The binder covers a patch of strands and loops on its target, a cyclophilin-like domain-containing protein from Bacillaceae. This surface offers a tryptophan, tyrosines, an isoleucine, several acidic side chains and a loop rich in serine and threonine.

Target sequence: MENVKIKLTFNTEEVIVNMYDNSASRDFLAQLPLTVTLEDYIEKEKISILGEKLSVDTVTAESQSQRGDFAYYSPWGNIAIFYEGLADSTSDLIILGEIETGKETYESIQADFTVHILALF

Starting minibinder, 92 residues: GSYNRALGIRVDVIKKSKKTKRIGIMIAFESDYDFTKDELRRIARAVYRKNGLDAGKIKVKIRGNRVMIRAIVPDVYIDVKKIKDDVFRELQ

At the start, the binder's first strand forms backbone hydrogen bonds with the target loop from Ala87 to Thr90. Side chains from the binder's strands meet target Tyr41, Ile42 and Trp76, while its second helix rests against Asp88 and Thr90. All structures here are modeled, and the binding outcomes are predictions drawn from them, not measurements. Each mutant is made from, and compared with, the incumbent, the best design so far.

## Mutant 1: V11H/I78N

Binder Val11, in the first strand, makes backbone hydrogen bonds to target Ser89 and Thr90, while the binder's loop residue Ile78 has no steady contact. What does V11H/I78N do?

Result: Predicted affinity is about the same, and the starting design stays. The mutant cannot be placed reliably on the target, so its contacts are unknown.

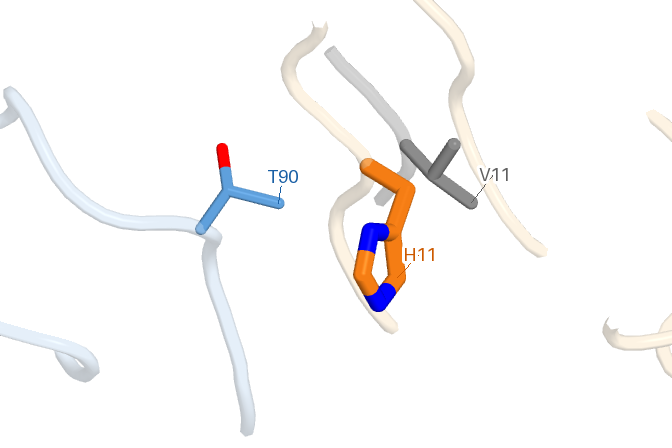
V11H near target Thr90, with the old side chain in gray, the new one in orange and the target in blue. Here and below, any dashes link polar atoms that lie close in one sampled model; the text goes by what most predictions agree on, which may be fewer bonds.

## Mutant 2: G8K

Gly8, in a binder loop, hydrogen-bonds through its backbone to target Tyr73 and Trp76. What happens when G8K adds a long, positive side chain?

Result: Predicted binding is essentially unchanged, so glycine is kept. The modeled complex is too uncertain to show what the lysine does.

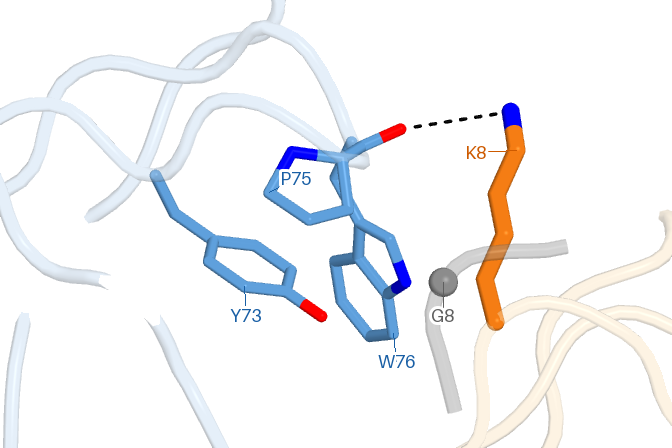
G8K with target Tyr73, Pro75 and Trp76.

## Mutant 3: I14V/R66Y

In the binder's first strand, Ile14 lies against target Ile42 and Lys44; in its fourth, Arg66 rests on target Trp76. How does I14V/R66Y fare?

Result: Predicted affinity decreases, and the pair is dropped. No dependable pose emerges. Valine may reach Ile42 less well, or tyrosine may suit Trp76 less than a cation does, but the effects cannot be separated.

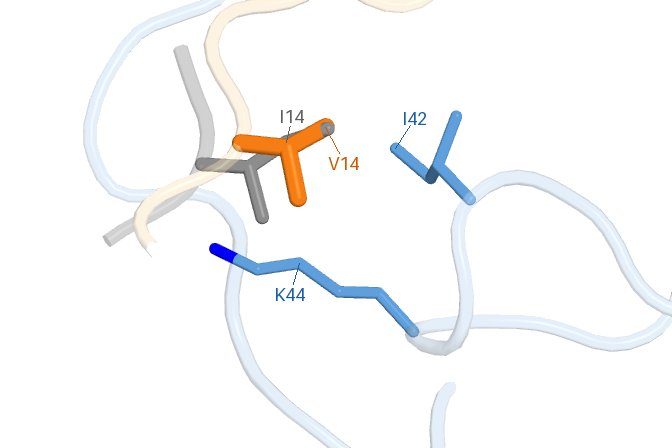
I14V beside target Ile42 and Lys44.

## Mutant 4: L7V/V13I

Binder loop residue Leu7 only grazes target Trp76. The first strand's Val13 pairs its backbone with target Ala87 and Asp88 and leans on the latter. What follows from L7V/V13I?

Result: The mutant is predicted to bind better and becomes the incumbent. Val7 makes a backbone hydrogen bond to target Trp76. Ile13 keeps the Asp88 contacts and trades the backbone bond to Ala87 for one to target Lys44. Binder Val80 gains contact with target Ser89, while binder Met26 and Met68 lose theirs with Tyr41. The backbone may sit more favorably, though neither change can be credited alone.

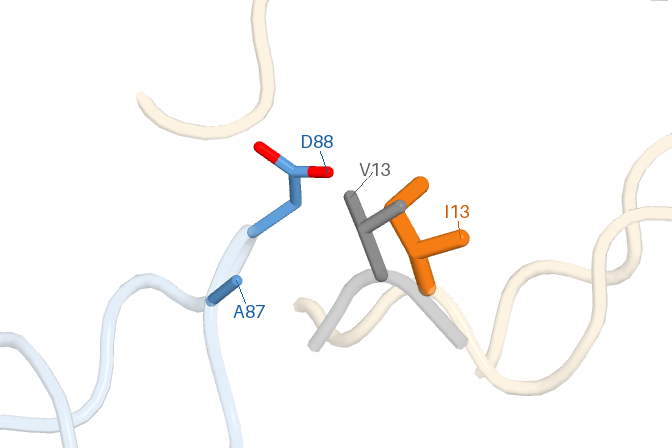
V13I beside target Ala87 and Asp88.

## Mutant 5: R10Y

Arg10, in the binder's first strand, touches target Tyr41, Tyr73 and Trp76, forms a salt bridge with Glu45 and hydrogen-bonds to Ser91. What is the effect of R10Y?

Result: A large predicted loss rules it out. Its placement is uncertain, but tyrosine probably cannot replace a flexible side chain that both lies among aromatic rings and pairs with an acid.

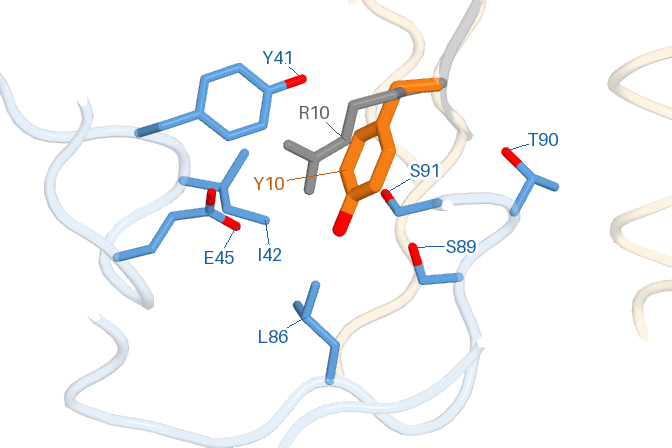
R10Y laid onto the earlier design's pose, near target residues including Tyr41, Glu45 and Ser91.

## Mutant 6: V7Y/V11A

Binder Val7 and Val11 make backbone hydrogen bonds to target Trp76 and Thr90, respectively. V7Y/V11A enlarges one side chain and shrinks the other. How does it compare?

Result: Predicted binding is far weaker, and both valines stay. There is no trustworthy pose to explain why. Alanine favors strands less than valine and tyrosine might crowd the loop, so either could disturb those bonds.

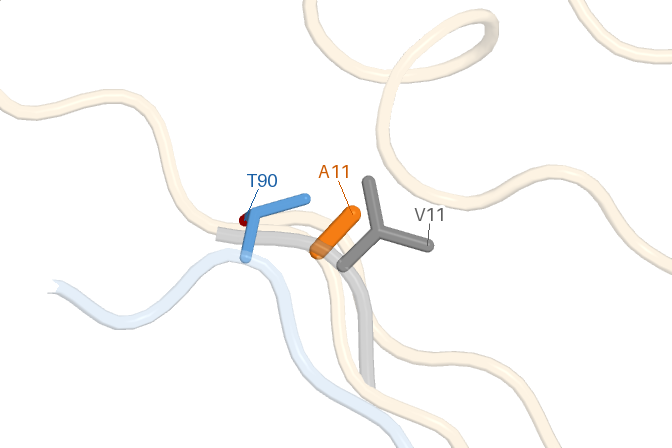
V11A next to target Thr90.

## Mutant 7: G8D/E30L

The backbone of binder Gly8 bonds to target Tyr73 and Trp76, and Glu30, in the binder's second strand, lies against that tryptophan. What does G8D/E30L bring?

Result: Predicted affinity is lower, so the incumbent holds. Leu30 still meets Trp76. Asp8 touches target Pro75 and keeps the bond to Trp76, but not to Tyr73. Elsewhere, new salt bridges form, while binder Arg10 and Ile13 lose hydrogen bonds to target Ser91 and Lys44, suggesting an unfavorable shift in the fit.

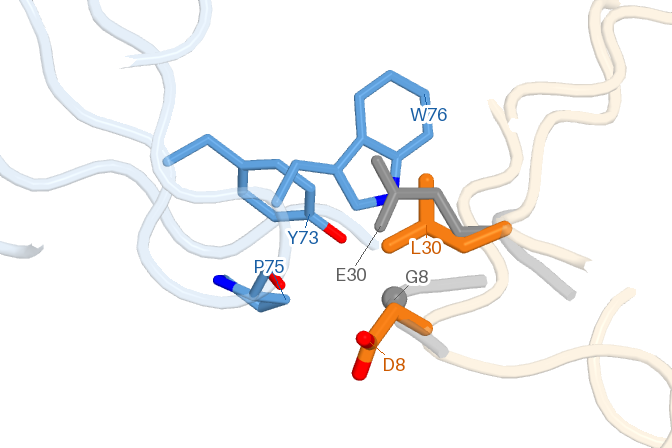
G8D/E30L with target Tyr73, Pro75 and Trp76.

## Mutant 8: M26I/R66H

Met26, in the binder's second strand, contacts target Ile42, and binder Arg66 lies on target Trp76. What comes of shortening both with M26I/R66H?

Result: This mutant is predicted to bind worse and is set aside, its pose unresolved. Both replacements of Arg66 accompany losses, hinting that arginine suits the tryptophan ring, but each comes with a second change.

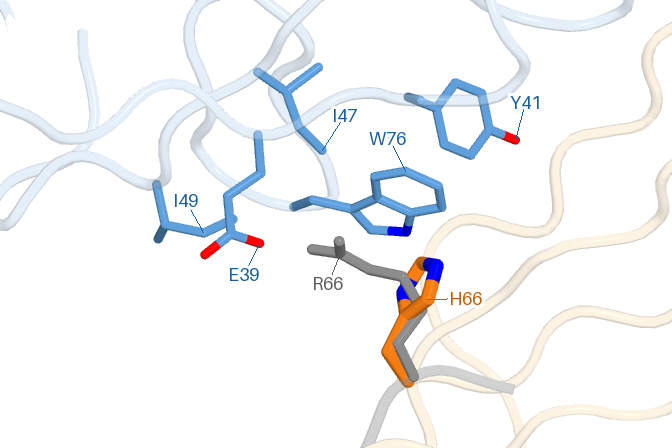
R66H among target Glu39, Tyr41, Ile47, Ile49 and Trp76.

## Mutant 9: G8M

Binder Gly8 engages target Tyr73 and Trp76 by backbone alone. What if G8M supplies a flexible, nonpolar side chain?

Result: Predicted affinity decreases, and Gly8 remains. No reliable contacts are available to explain it. Since the similarly long lysine is tolerated, size alone is an unlikely cause.

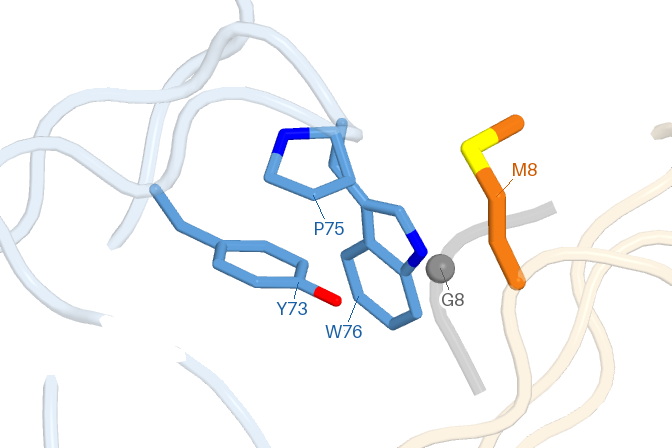
G8M near target Tyr73, Pro75 and Trp76.

## Mutant 10: E30L

Binder Glu30 holds an acidic side chain against target Trp76. How does E30L do by itself?

Result: Predicted binding is stronger, and E30L is carried forward. Leu30 keeps the Trp76 contact, while binder Asp12, Arg63 and Met68 gain contacts with target Ser91, Asp112 and Tyr41, respectively. A nonpolar side chain probably suits the indole ring better. The comparison also points to G8D as the liability in mutant 7.

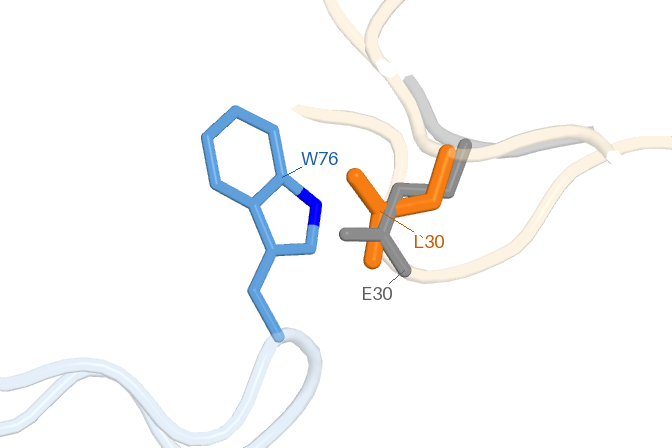
E30L beside target Trp76.

## Mutant 11: T36S

Thr36 sits in a binder loop and makes no lasting contact with the target. What does removing a methyl group through T36S do?

Result: Predicted affinity increases, and Ser36 joins the incumbent. It has no steady target contact either, so the contacts do not explain the gain.

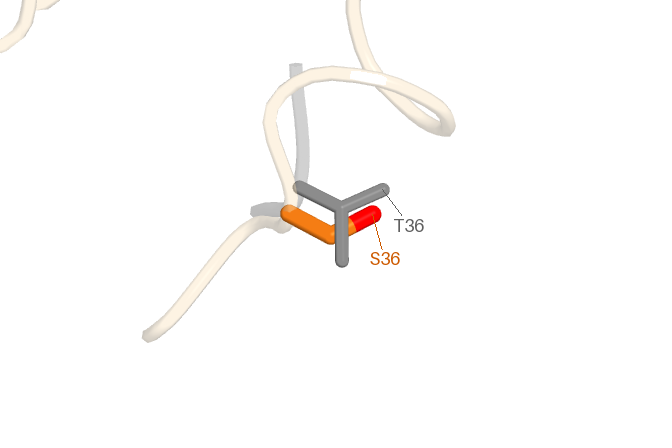
T36S, with no target residue close enough to be drawn.

## Mutant 12: K81R

Lys81, in the binder's second helix, just brushes target Thr90. K81R preserves the positive charge. What is the outcome?

Result: Predicted affinity stays about level, and lysine is retained. Arg81 settles against Thr90, but that contact apparently adds little.

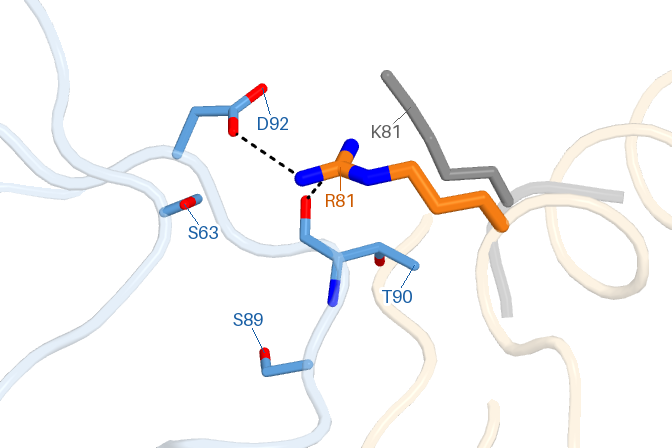
K81R with target Ser63, Ser89, Thr90 and Asp92.

## Mutant 13: R10Y/K81I

Binder Arg10 now lies against target Tyr41, Tyr73 and Trp76 and pairs with Glu45, while binder Lys81 scarcely reaches Thr90. How does R10Y/K81I fare in this background?

Result: Predicted affinity is much lower, and the mutant, which has no clear pose, is discarded. Losing Arg10 is the likely cause, given mutant 5, although K81I may contribute.

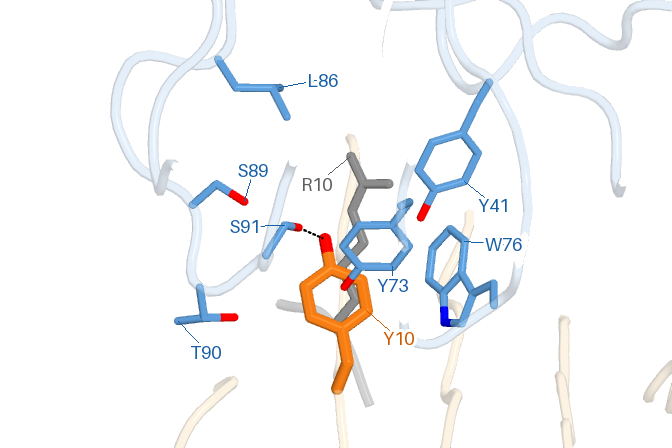
R10Y near target residues including Tyr41, Tyr73 and Trp76.

## Mutant 14: I9L/I13R

Binder loop residue Ile9 lightly touches target Tyr73 and Thr90. Binder Ile13 rests on target Asp88 and makes backbone bonds to it and Lys44. What does I9L/I13R do?

Result: Predicted binding is weaker, so both isoleucines stay. Leu9 grazes Tyr73 and Arg13 forms a salt bridge with Asp88, but backbone pairing with target Asp88 and Thr90 disappears. The new charge pair seemingly fails to make up for that loss.

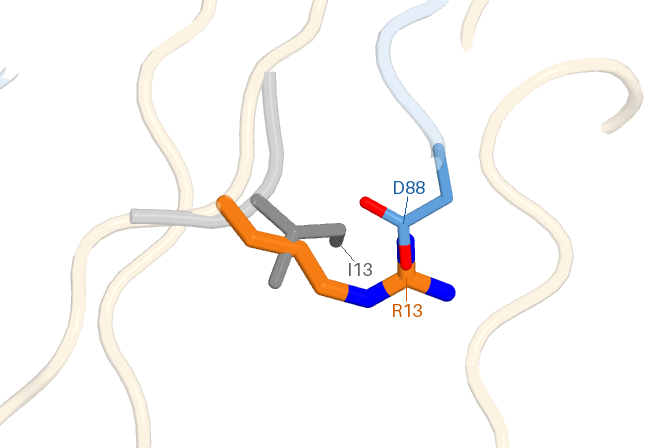
I13R next to target Asp88.

## Mutant 15: D12K/K81Q

Asp12, in the binder's first strand, touches target Ile42 and hydrogen-bonds to Ser89; binder Lys81 has only marginal contact with Thr90. What happens with D12K/K81Q?

Result: The predicted loss is large, and neither change is kept. The pose is uncertain, but the charge reversal is the likelier cause, since lysine's side chain cannot accept hydrogen bonds as aspartate's does. K81Q is not tested alone.

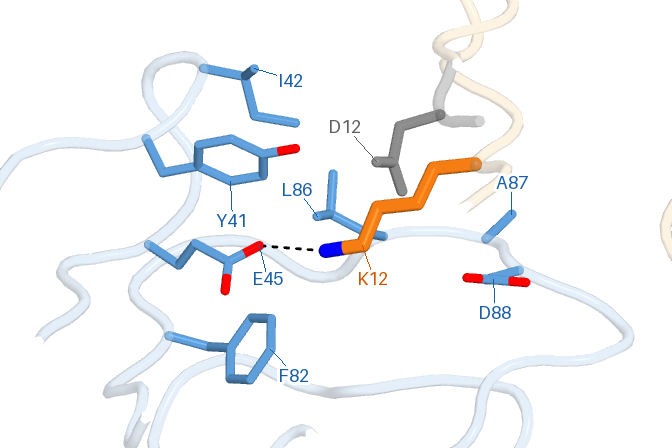
D12K amid target residues including Tyr41, Ile42, Glu45 and Leu86.

## Mutant 16: M26N/M68E

Binder Met26 lies against target Ile42, and Met68, in the binder's fourth strand, against target Tyr41. M26N/M68E makes both polar. How does it compare?

Result: Predicted affinity is higher, making this the incumbent. Asn26 keeps the Ile42 contact and hydrogen-bonds to Tyr41, which Glu68 still touches. Binder Asp12 also bonds to Tyr41, binder Val7 regains its backbone bond to Trp76, and binder Arg70 forms a salt bridge with target Glu43. The pair may help by giving the tyrosine hydroxyl more polar surroundings.

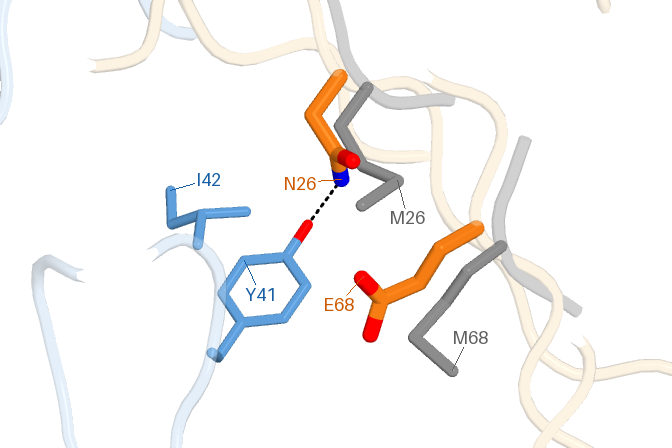
M26N/M68E with target Tyr41 and Ile42.

## Mutant 17: V80L/K84R

On the binder's second helix, Val80 contacts target Asp88, Ser89 and Thr90, and Lys84 also meets Thr90. What is the effect of V80L/K84R?

Result: There is a predicted gain, and both changes are adopted. Leu80 rests on Asp88 and Ser89, and Arg84 on Thr90. Binder Arg10 adds a hydrogen bond to target Tyr41, and binder Asp12 contacts Leu86. Together, the larger side chains may seat the helix better against the target loop.

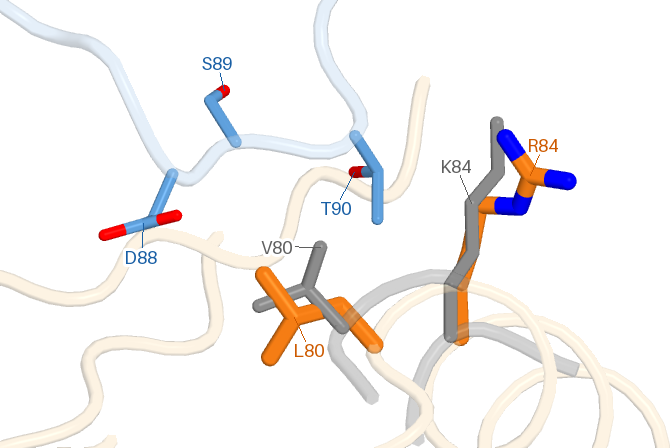
V80L/K84R beside target Asp88, Ser89 and Thr90.

## What this target wants from a binder

The best design carries L7V/V13I/M26N/E30L/T36S/M68E/V80L/K84R. It is predicted to bind far better than the start, and its interface is modeled with confidence.

Final sequence: GSYNRAVGIRVDIIKKSKKTKRIGINIAFLSDYDFSKDELRRIARAVYRKNGLDAGKIKVKIRGNRVEIRAIVPDVYIDLKKIRDDVFRELQ

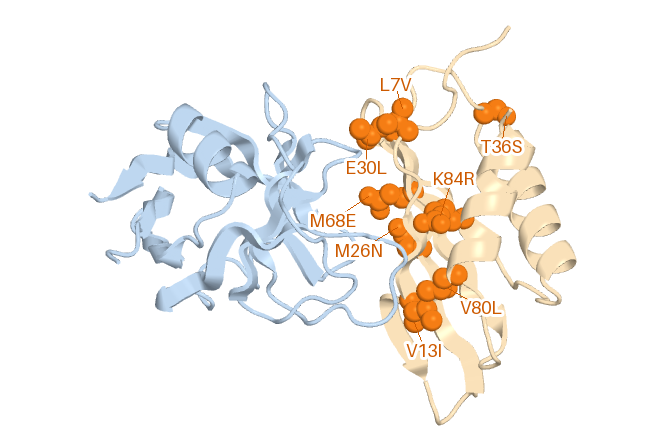
The whole final complex, with the target in pale blue, the binder in pale orange and side chains that differ from the start as orange spheres.

The predictions favor a binder strand whose backbone pairs with target Asp88 and Thr90, with branched, nonpolar residues such as Val11 and Ile13. Alongside them, binder Arg10 links the target's aromatic rings to Glu45, and binder Asp12 hydrogen-bonds to Tyr41 and Ser89. Arg10 has the clearest support, since its replacement by tyrosine alone brings a large predicted loss.

Around target Trp76, the favored binder has nonpolar Leu30, positive Arg66 and backbone bonds from Val7 and Gly8. Near target Tyr41, the polar binder pair Asn26 and Glu68 is preferred to methionines, and the helix does better with Leu80 and Arg84 against the target loop. These pairs are supported only jointly, and the benefit of binder Ser36 is unexplained.

The predictions argue against tyrosine at binder position 10 and methionine or aspartate at position 8. With less certainty, because the changes come in pairs, they also disfavor reversing the charge of Asp12, replacing Arg66, combining a bulky residue 7 with a small residue 11, and giving up backbone pairing for a salt bridge.